Side-chain swaps in a helical minibinder against a DUF1214 domain

The target, a bacterial DUF1214 domain-containing protein, has the sequence: MKLGTTISAALVGTALGLFATWLTVVRVAVPVGVENGPWRTDVGAGNPRSNPYTRARVALHGFLALNARETVYYTATHDSEGHPLEGRCVYEISGHDPDARWWSITAYGPDEFLIPNPANRYSVSKTTVAREPDGAFLVHVGGVNDGANWIPLGPGRFSLSLRLYNPGPRVVFDPAHVVLPTLKKVSCP

The starting minibinder has the sequence: KIIKIFTIIILEKKIKKLQEKMQEVERRIRRNDDDPDELQKEEDKLEQKLKKLIKKMIINIIIK

The site is a strand surface bearing the target's Tyr73, Trp102, Ser104, Thr106, Tyr108, Arg163 and Tyr165, bordered by loops that include Glu70 and the stretch from Glu112 to Leu114. The binder's first helix meets it through Glu26, Ile29 and Arg30, and its second helix runs across it from Pro36 to Lys55. Residues numbered above 64 always belong to the target; lower numbers are the binder's unless stated otherwise. All structures and binding outcomes here are computed, with no affinity measurements behind them. Each mutant is compared with the template, the best design up to that point.

The interaction made by the D44L mutant is predicted to gain strength over the starting design. Asp44, on the second helix, forms a salt bridge with Arg163 and lies against Leu114. Leucine gives up the bridge but touches Thr106 as well as Leu114, while Gln40 moves its hydrogen bond from Thr106 to Tyr165. Covering this partly nonpolar patch is probably worth more than the ion pair, since Glu43 and Glu47 already pair with Arg163. The mutant becomes the template.

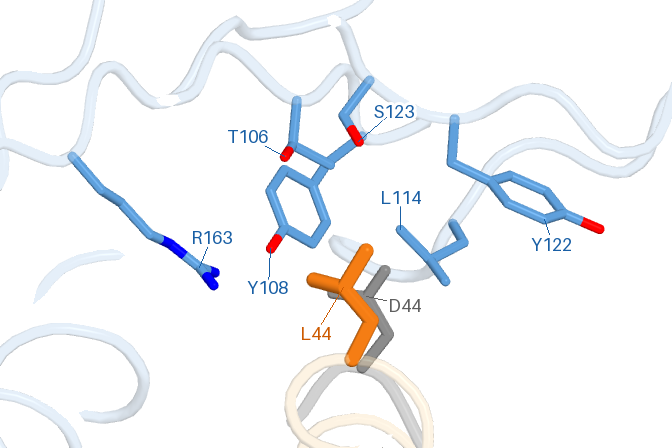
D44L near the target's Thr106, Leu114 and Arg163, with the old side chain gray, the new one orange and target residues blue. Each close-up shows one of several predicted models, with close polar atoms joined by dashes; some don't hold up in repeat predictions, and the text doesn't count them.

Introduced into the template, K52E produces no net change in predicted binding. Lysine and glutamate both rest against Phe113, which suggests that this contact is indifferent to the charge at the tip. Lys52 stays.

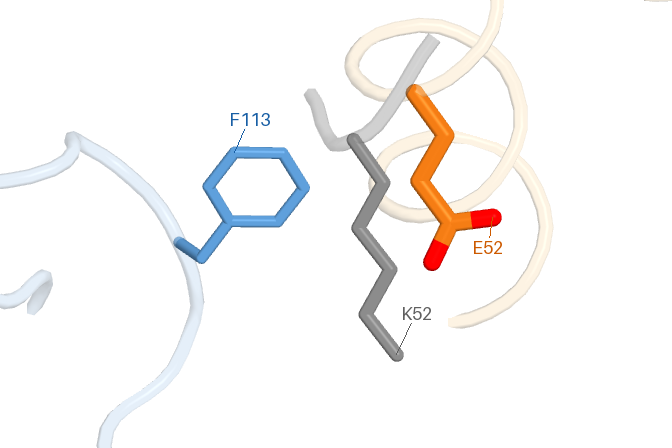
K52E beside the target's Phe113.

Should I54Y be adopted, the target is expected to be held equally tightly. Ile54 touches the target's Trp22 in the starting model but has no lasting partner in the template. The larger tyrosine finds none either, and is not kept.

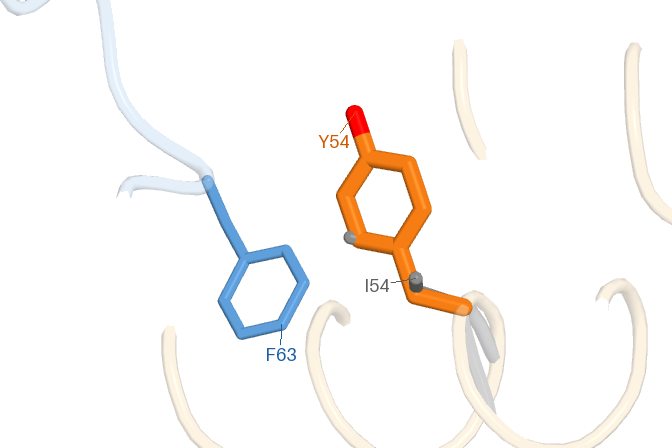
I54Y near the target's Phe63, with the old binder overlaid on the new pose.

The I54T swap is probably a neutral change, according to the prediction. Small, polar threonine makes no consistent contact, so neither size nor polarity appears to count for much here. The template is unchanged.

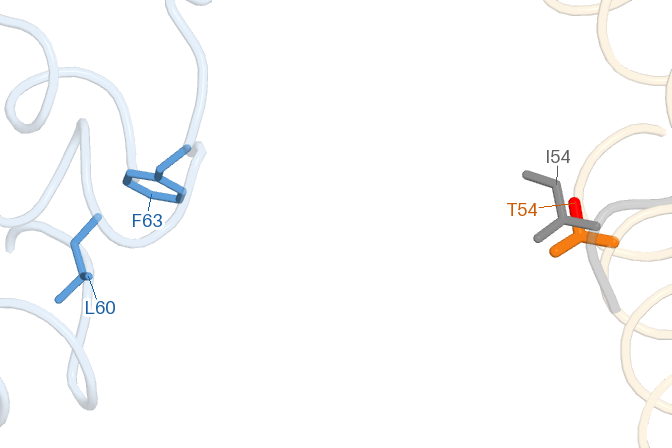
I54T near the target's Leu60 and Phe63.

When D37F is introduced, predicted binding declines. Asp37, near the start of the second helix, hydrogen-bonds to Ser125 and Thr127. Phenylalanine lies against Thr127 and Thr128 but cannot replace those bonds; the binder also moves, and Gln40 loses its bond to Tyr165. This hydroxyl-rich corner seems better served by a small acceptor than by a ring, and Asp37 is retained.

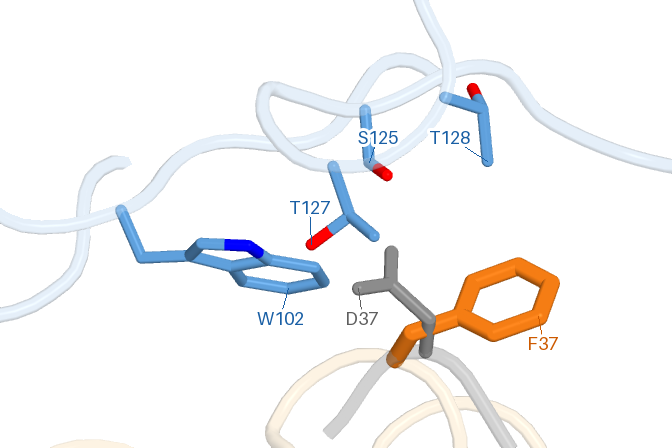
D37F among the target's Trp102, Ser125, Thr127 and Thr128.

The modelled interaction of the double mutant L44V, K52M loses strength against the template. Valine still reaches Leu114 but no longer Thr106, and Met52 only grazes Phe113. Gln40 loses its bond to Tyr165, while Glu43 gains one to Tyr73. Thinner packing is a plausible cause, though this mutant cannot tell the two swaps apart. Neither is kept.

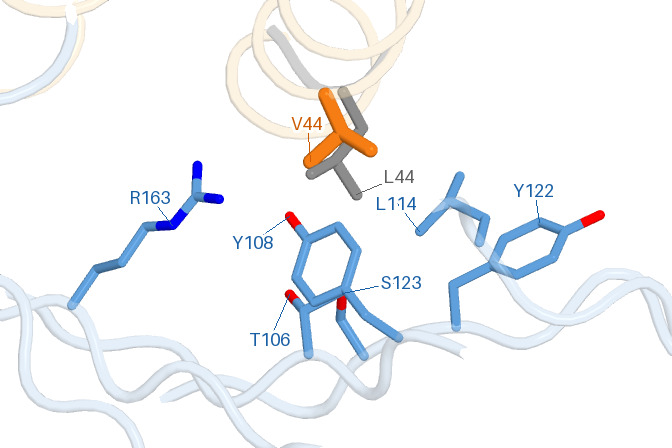
L44V near the target's Thr106, Leu114 and Arg163.

In the template, K55I produces no net change in computed binding. Isoleucine leans on Phe113 as the lysine does, presumably because either side chain offers enough hydrocarbon for this ring. Lys55 remains.

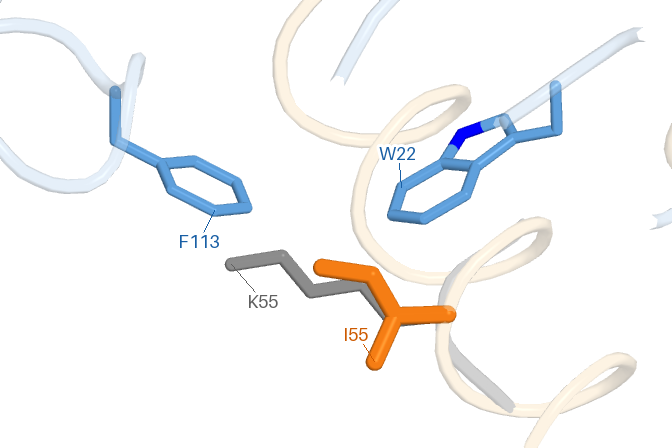
K55I with the target's Trp22 and Phe113, the old binder overlaid on the new pose.

Should R30E and E47I be adopted together, the target is predicted to be held far more weakly. On the first helix, Arg30 forms a salt bridge with Glu70; glutamate keeps the hydrogen bonds to Thr71 and Asn166 but sets like charges side by side and loses a backbone bond to Arg101. On the second, Glu47 pairs with Arg163 and hydrogen-bonds to Tyr108, whereas isoleucine only touches Phe113. The binder shifts, parting Gln40 from Tyr165 and Lys55 from Phe113. Broken charge pairing on both helices likely explains the large loss, although each swap's share is unknown. Both are discarded.

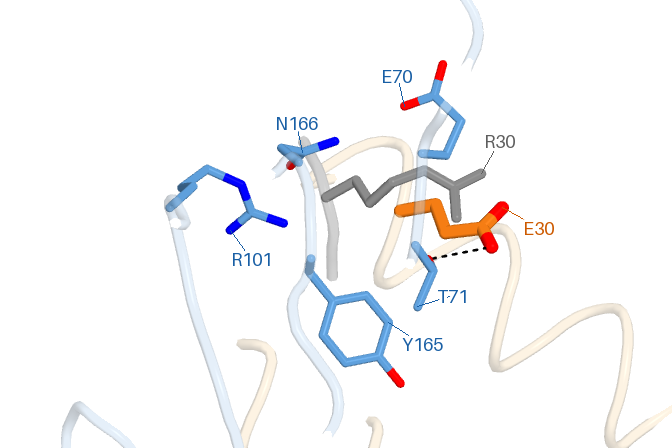
R30E among the target's Glu70, Thr71, Arg101, Tyr165 and Asn166.

The pair E43D, K52L is predicted to be about neutral. The shorter Asp43 keeps the salt bridge to Arg163 but loses the hydrogen bond to Tyr165, and Leu52 maintains contact with Phe113. As the binder resettles, Tyr165 gains a bond from Glu26 and loses touch with Arg30 and Gln40, while Lys55 leaves Phe113. This much rearrangement has no evident net cost, and the template stands.

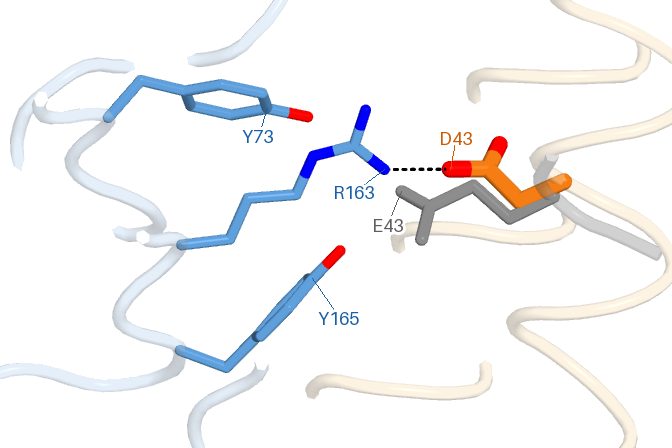
E43D near the target's Tyr73, Arg163 and Tyr165.

When L44V and K51R are introduced, modelled binding declines. Arg51 preserves the lysine's hydrogen bond to the Glu112 backbone and its contacts with Glu112 and Phe113, and adds a salt bridge to Glu112. Glu43 gains a bond to Tyr73, but Val44 again falls short of Thr106. Since both valine mutants fare worse, the shorter side chain is the likely cause, although it is never tested alone. The pair is dropped.

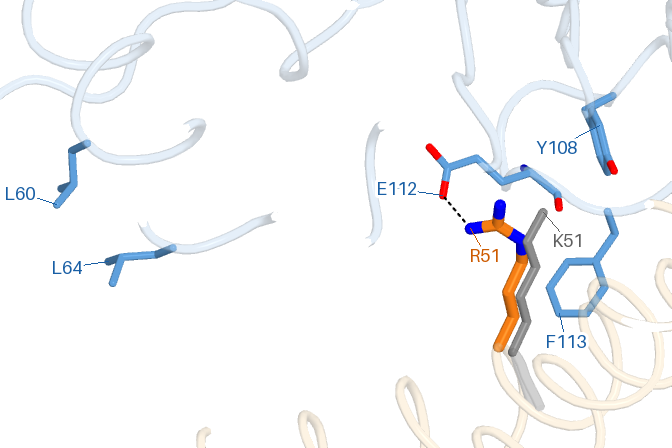
K51R near the target's Tyr108, Glu112 and Phe113.

The predicted interaction of the L50F, I54M mutant keeps the strength of the template. Neither second-helix position engages the target consistently, before or after. Added hydrophobic bulk seems to earn nothing without a partner, and the template keeps its own residues.

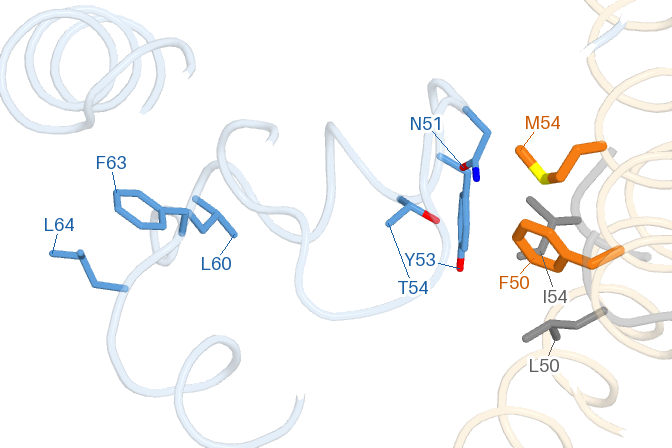
L50F and I54M near the target's Tyr53, Leu60, Phe63 and Leu64.

Introduced together, Q40H and E43L produce a gain in predicted binding. Gln40 lies against Trp102 and hydrogen-bonds to Ser104 and Tyr165. Histidine contacts Trp102, Ser104 and Arg163 and bonds instead to Thr106 and Ser123. Leu43 gives up the glutamate's salt bridge to Arg163 and bond to Tyr165, merely brushing both, and Arg30 loses contact with Tyr165. An imidazole offers a flat face as well as polar edges, which may suit these strands, and leucine may relieve crowding of acidic groups around Arg163. Neither swap can be credited alone, and both pass into the new template.

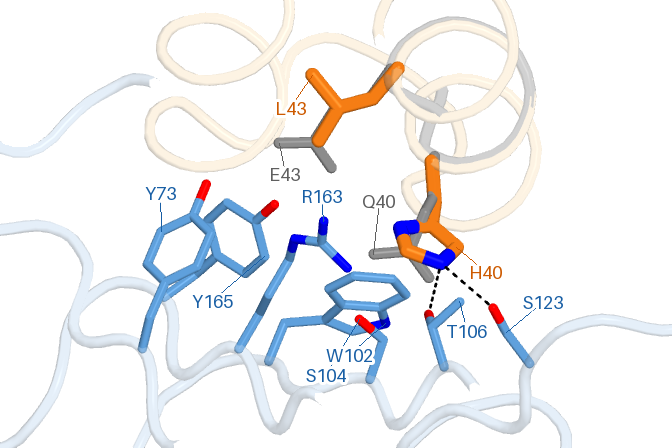
Q40H and E43L among the target's Trp102, Ser104, Thr106, Ser123, Arg163 and Tyr165.

Should P36L be adopted, the target is expected to be held more weakly. Leucine touches Trp102 as proline does, and His40 even gains a bond to Ser104, so the contacts do not explain the loss. Proline's rigid ring may help define the start of the second helix. Pro36 stays.

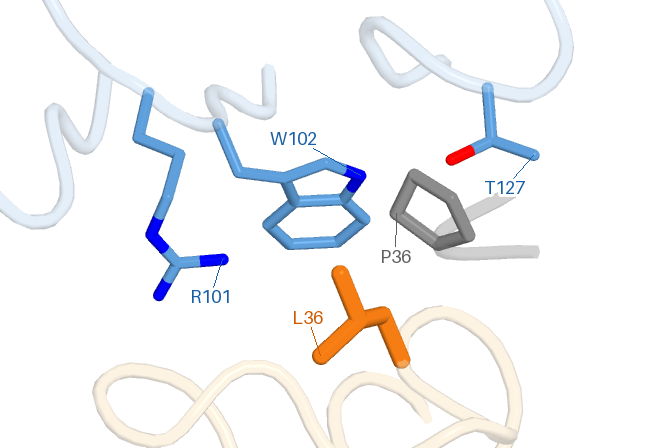
P36L near the target's Arg101, Trp102 and Thr127.

K45F is probably neutral, by the computed comparison. Neither side chain holds a contact with the target, yet the binder settles differently. Ile9, Ile54 and Ile58 meet the target's Leu11, Trp22 and Phe19, respectively, while Glu26 leaves Tyr165 and Arg30 loses its contact with Asn166 and backbone bond to Arg101. These gains and losses may cancel, and the swap is not kept.

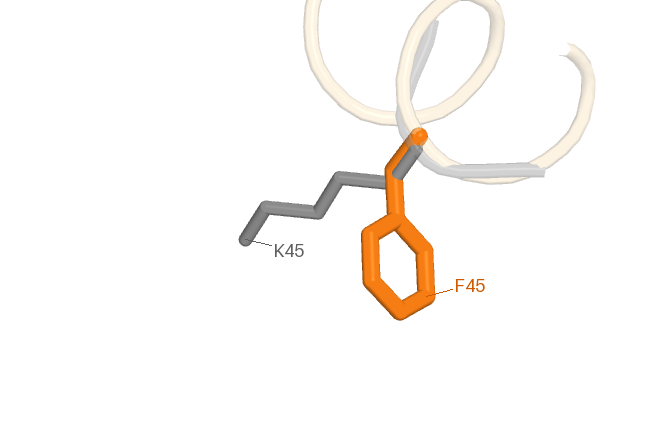
K45F, with the old binder overlaid on the new pose and no target residue close enough to draw.

When K52M is introduced alone, predicted binding holds steady. Methionine takes over the contact with Phe113, and Glu26 slips away from Tyr165 at no apparent cost. Lys52 remains, but the result strengthens the inference that valine is the liability in the earlier L44V, K52M pair.

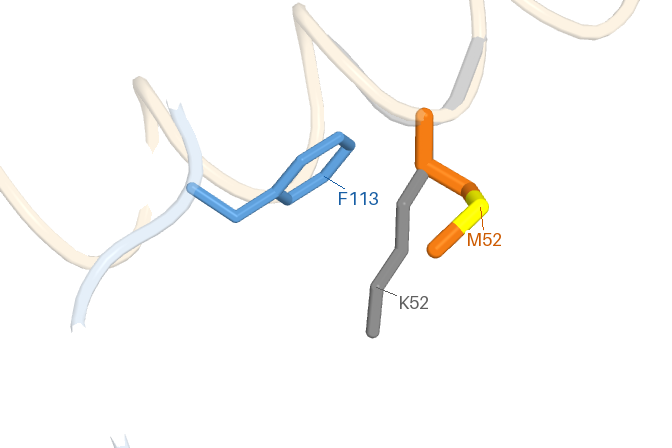
K52M beside the target's Phe113, with the old binder overlaid on the new pose.

The interaction made by the L50V mutant is predicted to match that of the template. Valine, like leucine and phenylalanine here, makes no persistent contact with the target. Leu50 is left in place.

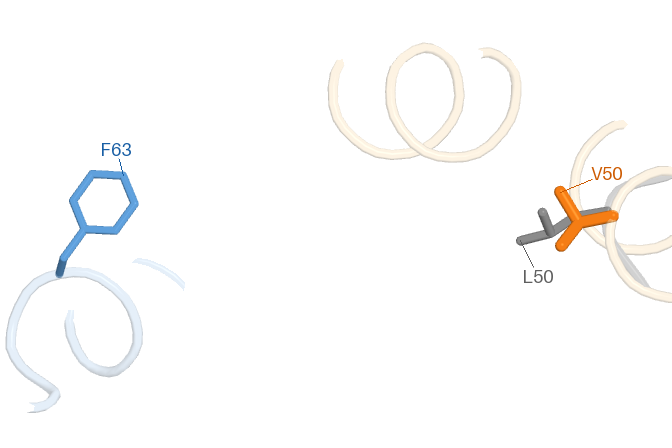
L50V near the target's Phe63.

Introduced into the template, Q48D and K52M produce a loss in computed binding. Asp48 retains the glutamine's contacts with Phe113 and Leu114, including the hydrogen bond to the Leu114 backbone, and Met52 still meets Phe113. Elsewhere, His40 exchanges its bond to Ser123 for one to Ser104, Glu26 bonds to Tyr165, and Arg30 leaves Asn166. Because K52M alone is neutral, Q48D is the probable cause. Its own contacts offer no explanation, but a charge beside nonpolar side chains is costly to desolvate, and aspartate favors a helix less than glutamine does. Neither swap is kept.

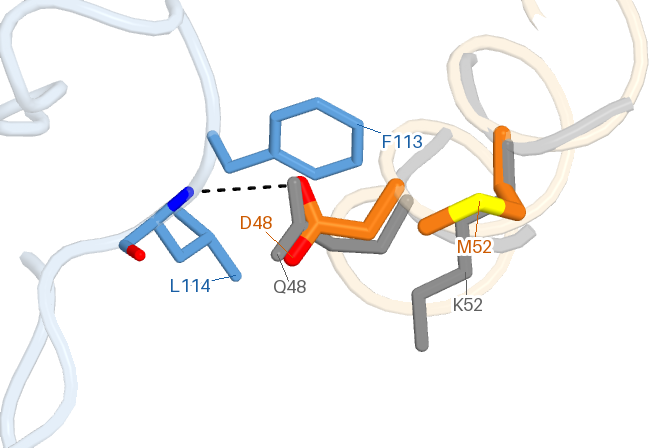
Q48D and K52M beside the target's Phe113 and Leu114, with the old binder overlaid on the new pose.

Should P36F be adopted, the modelled hold on the target is weaker. Phenylalanine reaches Arg101 as well as Trp102. Asn32 trades its side-chain contacts with Arg101 for a backbone bond, Asp33 gains a salt bridge to that arginine, and His40 exchanges Ser123 for Ser104. With both leucine and phenylalanine faring worse, proline's compact shape or backbone restraint seems to matter more than added contact. The swap is set aside.

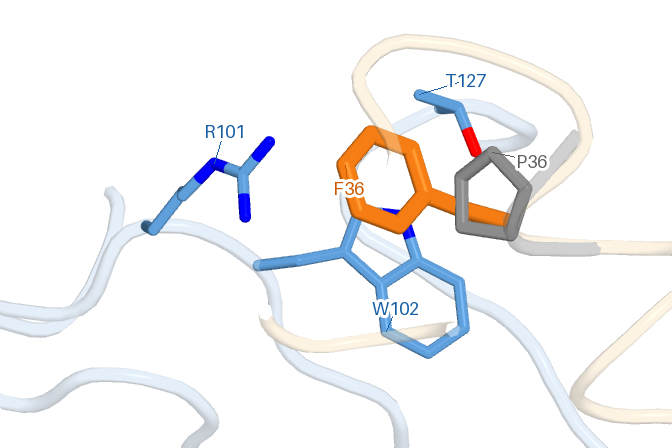
P36F near the target's Arg101, Trp102 and Thr127.

The best design overall carries Q40H, E43L and D44L. It is predicted to bind far better than the starting design, and its interface is modelled with confidence.

Its sequence is: KIIKIFTIIILEKKIKKLQEKMQEVERRIRRNDDDPDELHKELLKLEQKLKKLIKKMIINIIIK

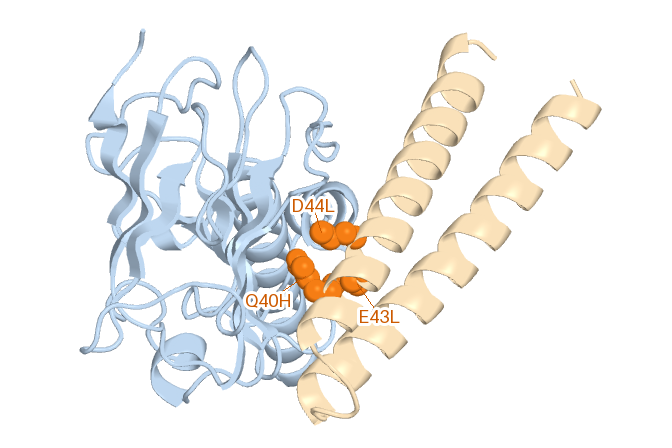
The final complex, with the target pale blue, the binder pale orange and the side chains that differ from the start as orange spheres.

At the center of this site, the predictions favor a leucine at binder position 44, long enough to span Thr106 and Leu114, and histidine at 40, beside Trp102 and bonded to Thr106 and Ser123, in combination with leucine at 43. Around this center they favor keeping complementary polar groups: Arg30 against Glu70 and Glu47 against Arg163 and Tyr108, tested only as a pair, and Asp37 against Ser125 and Thr127. Proline is preferred at 36 and neutral glutamine at 48. Glu26, Ile29, Asn32 and Lys51 also contribute contacts, though none is varied alone.

Positions 52 and 55 accept charged or nonpolar side chains against Phe113, and the swaps at 45, 50 and 54 bring no predicted benefit. The changes to avoid, on these predictions, are larger hydrophobic residues at 36, an aromatic ring at 37, aspartate or probably valine at 44, probably aspartate at 48, and the joint loss of the salt bridges at 30 and 47.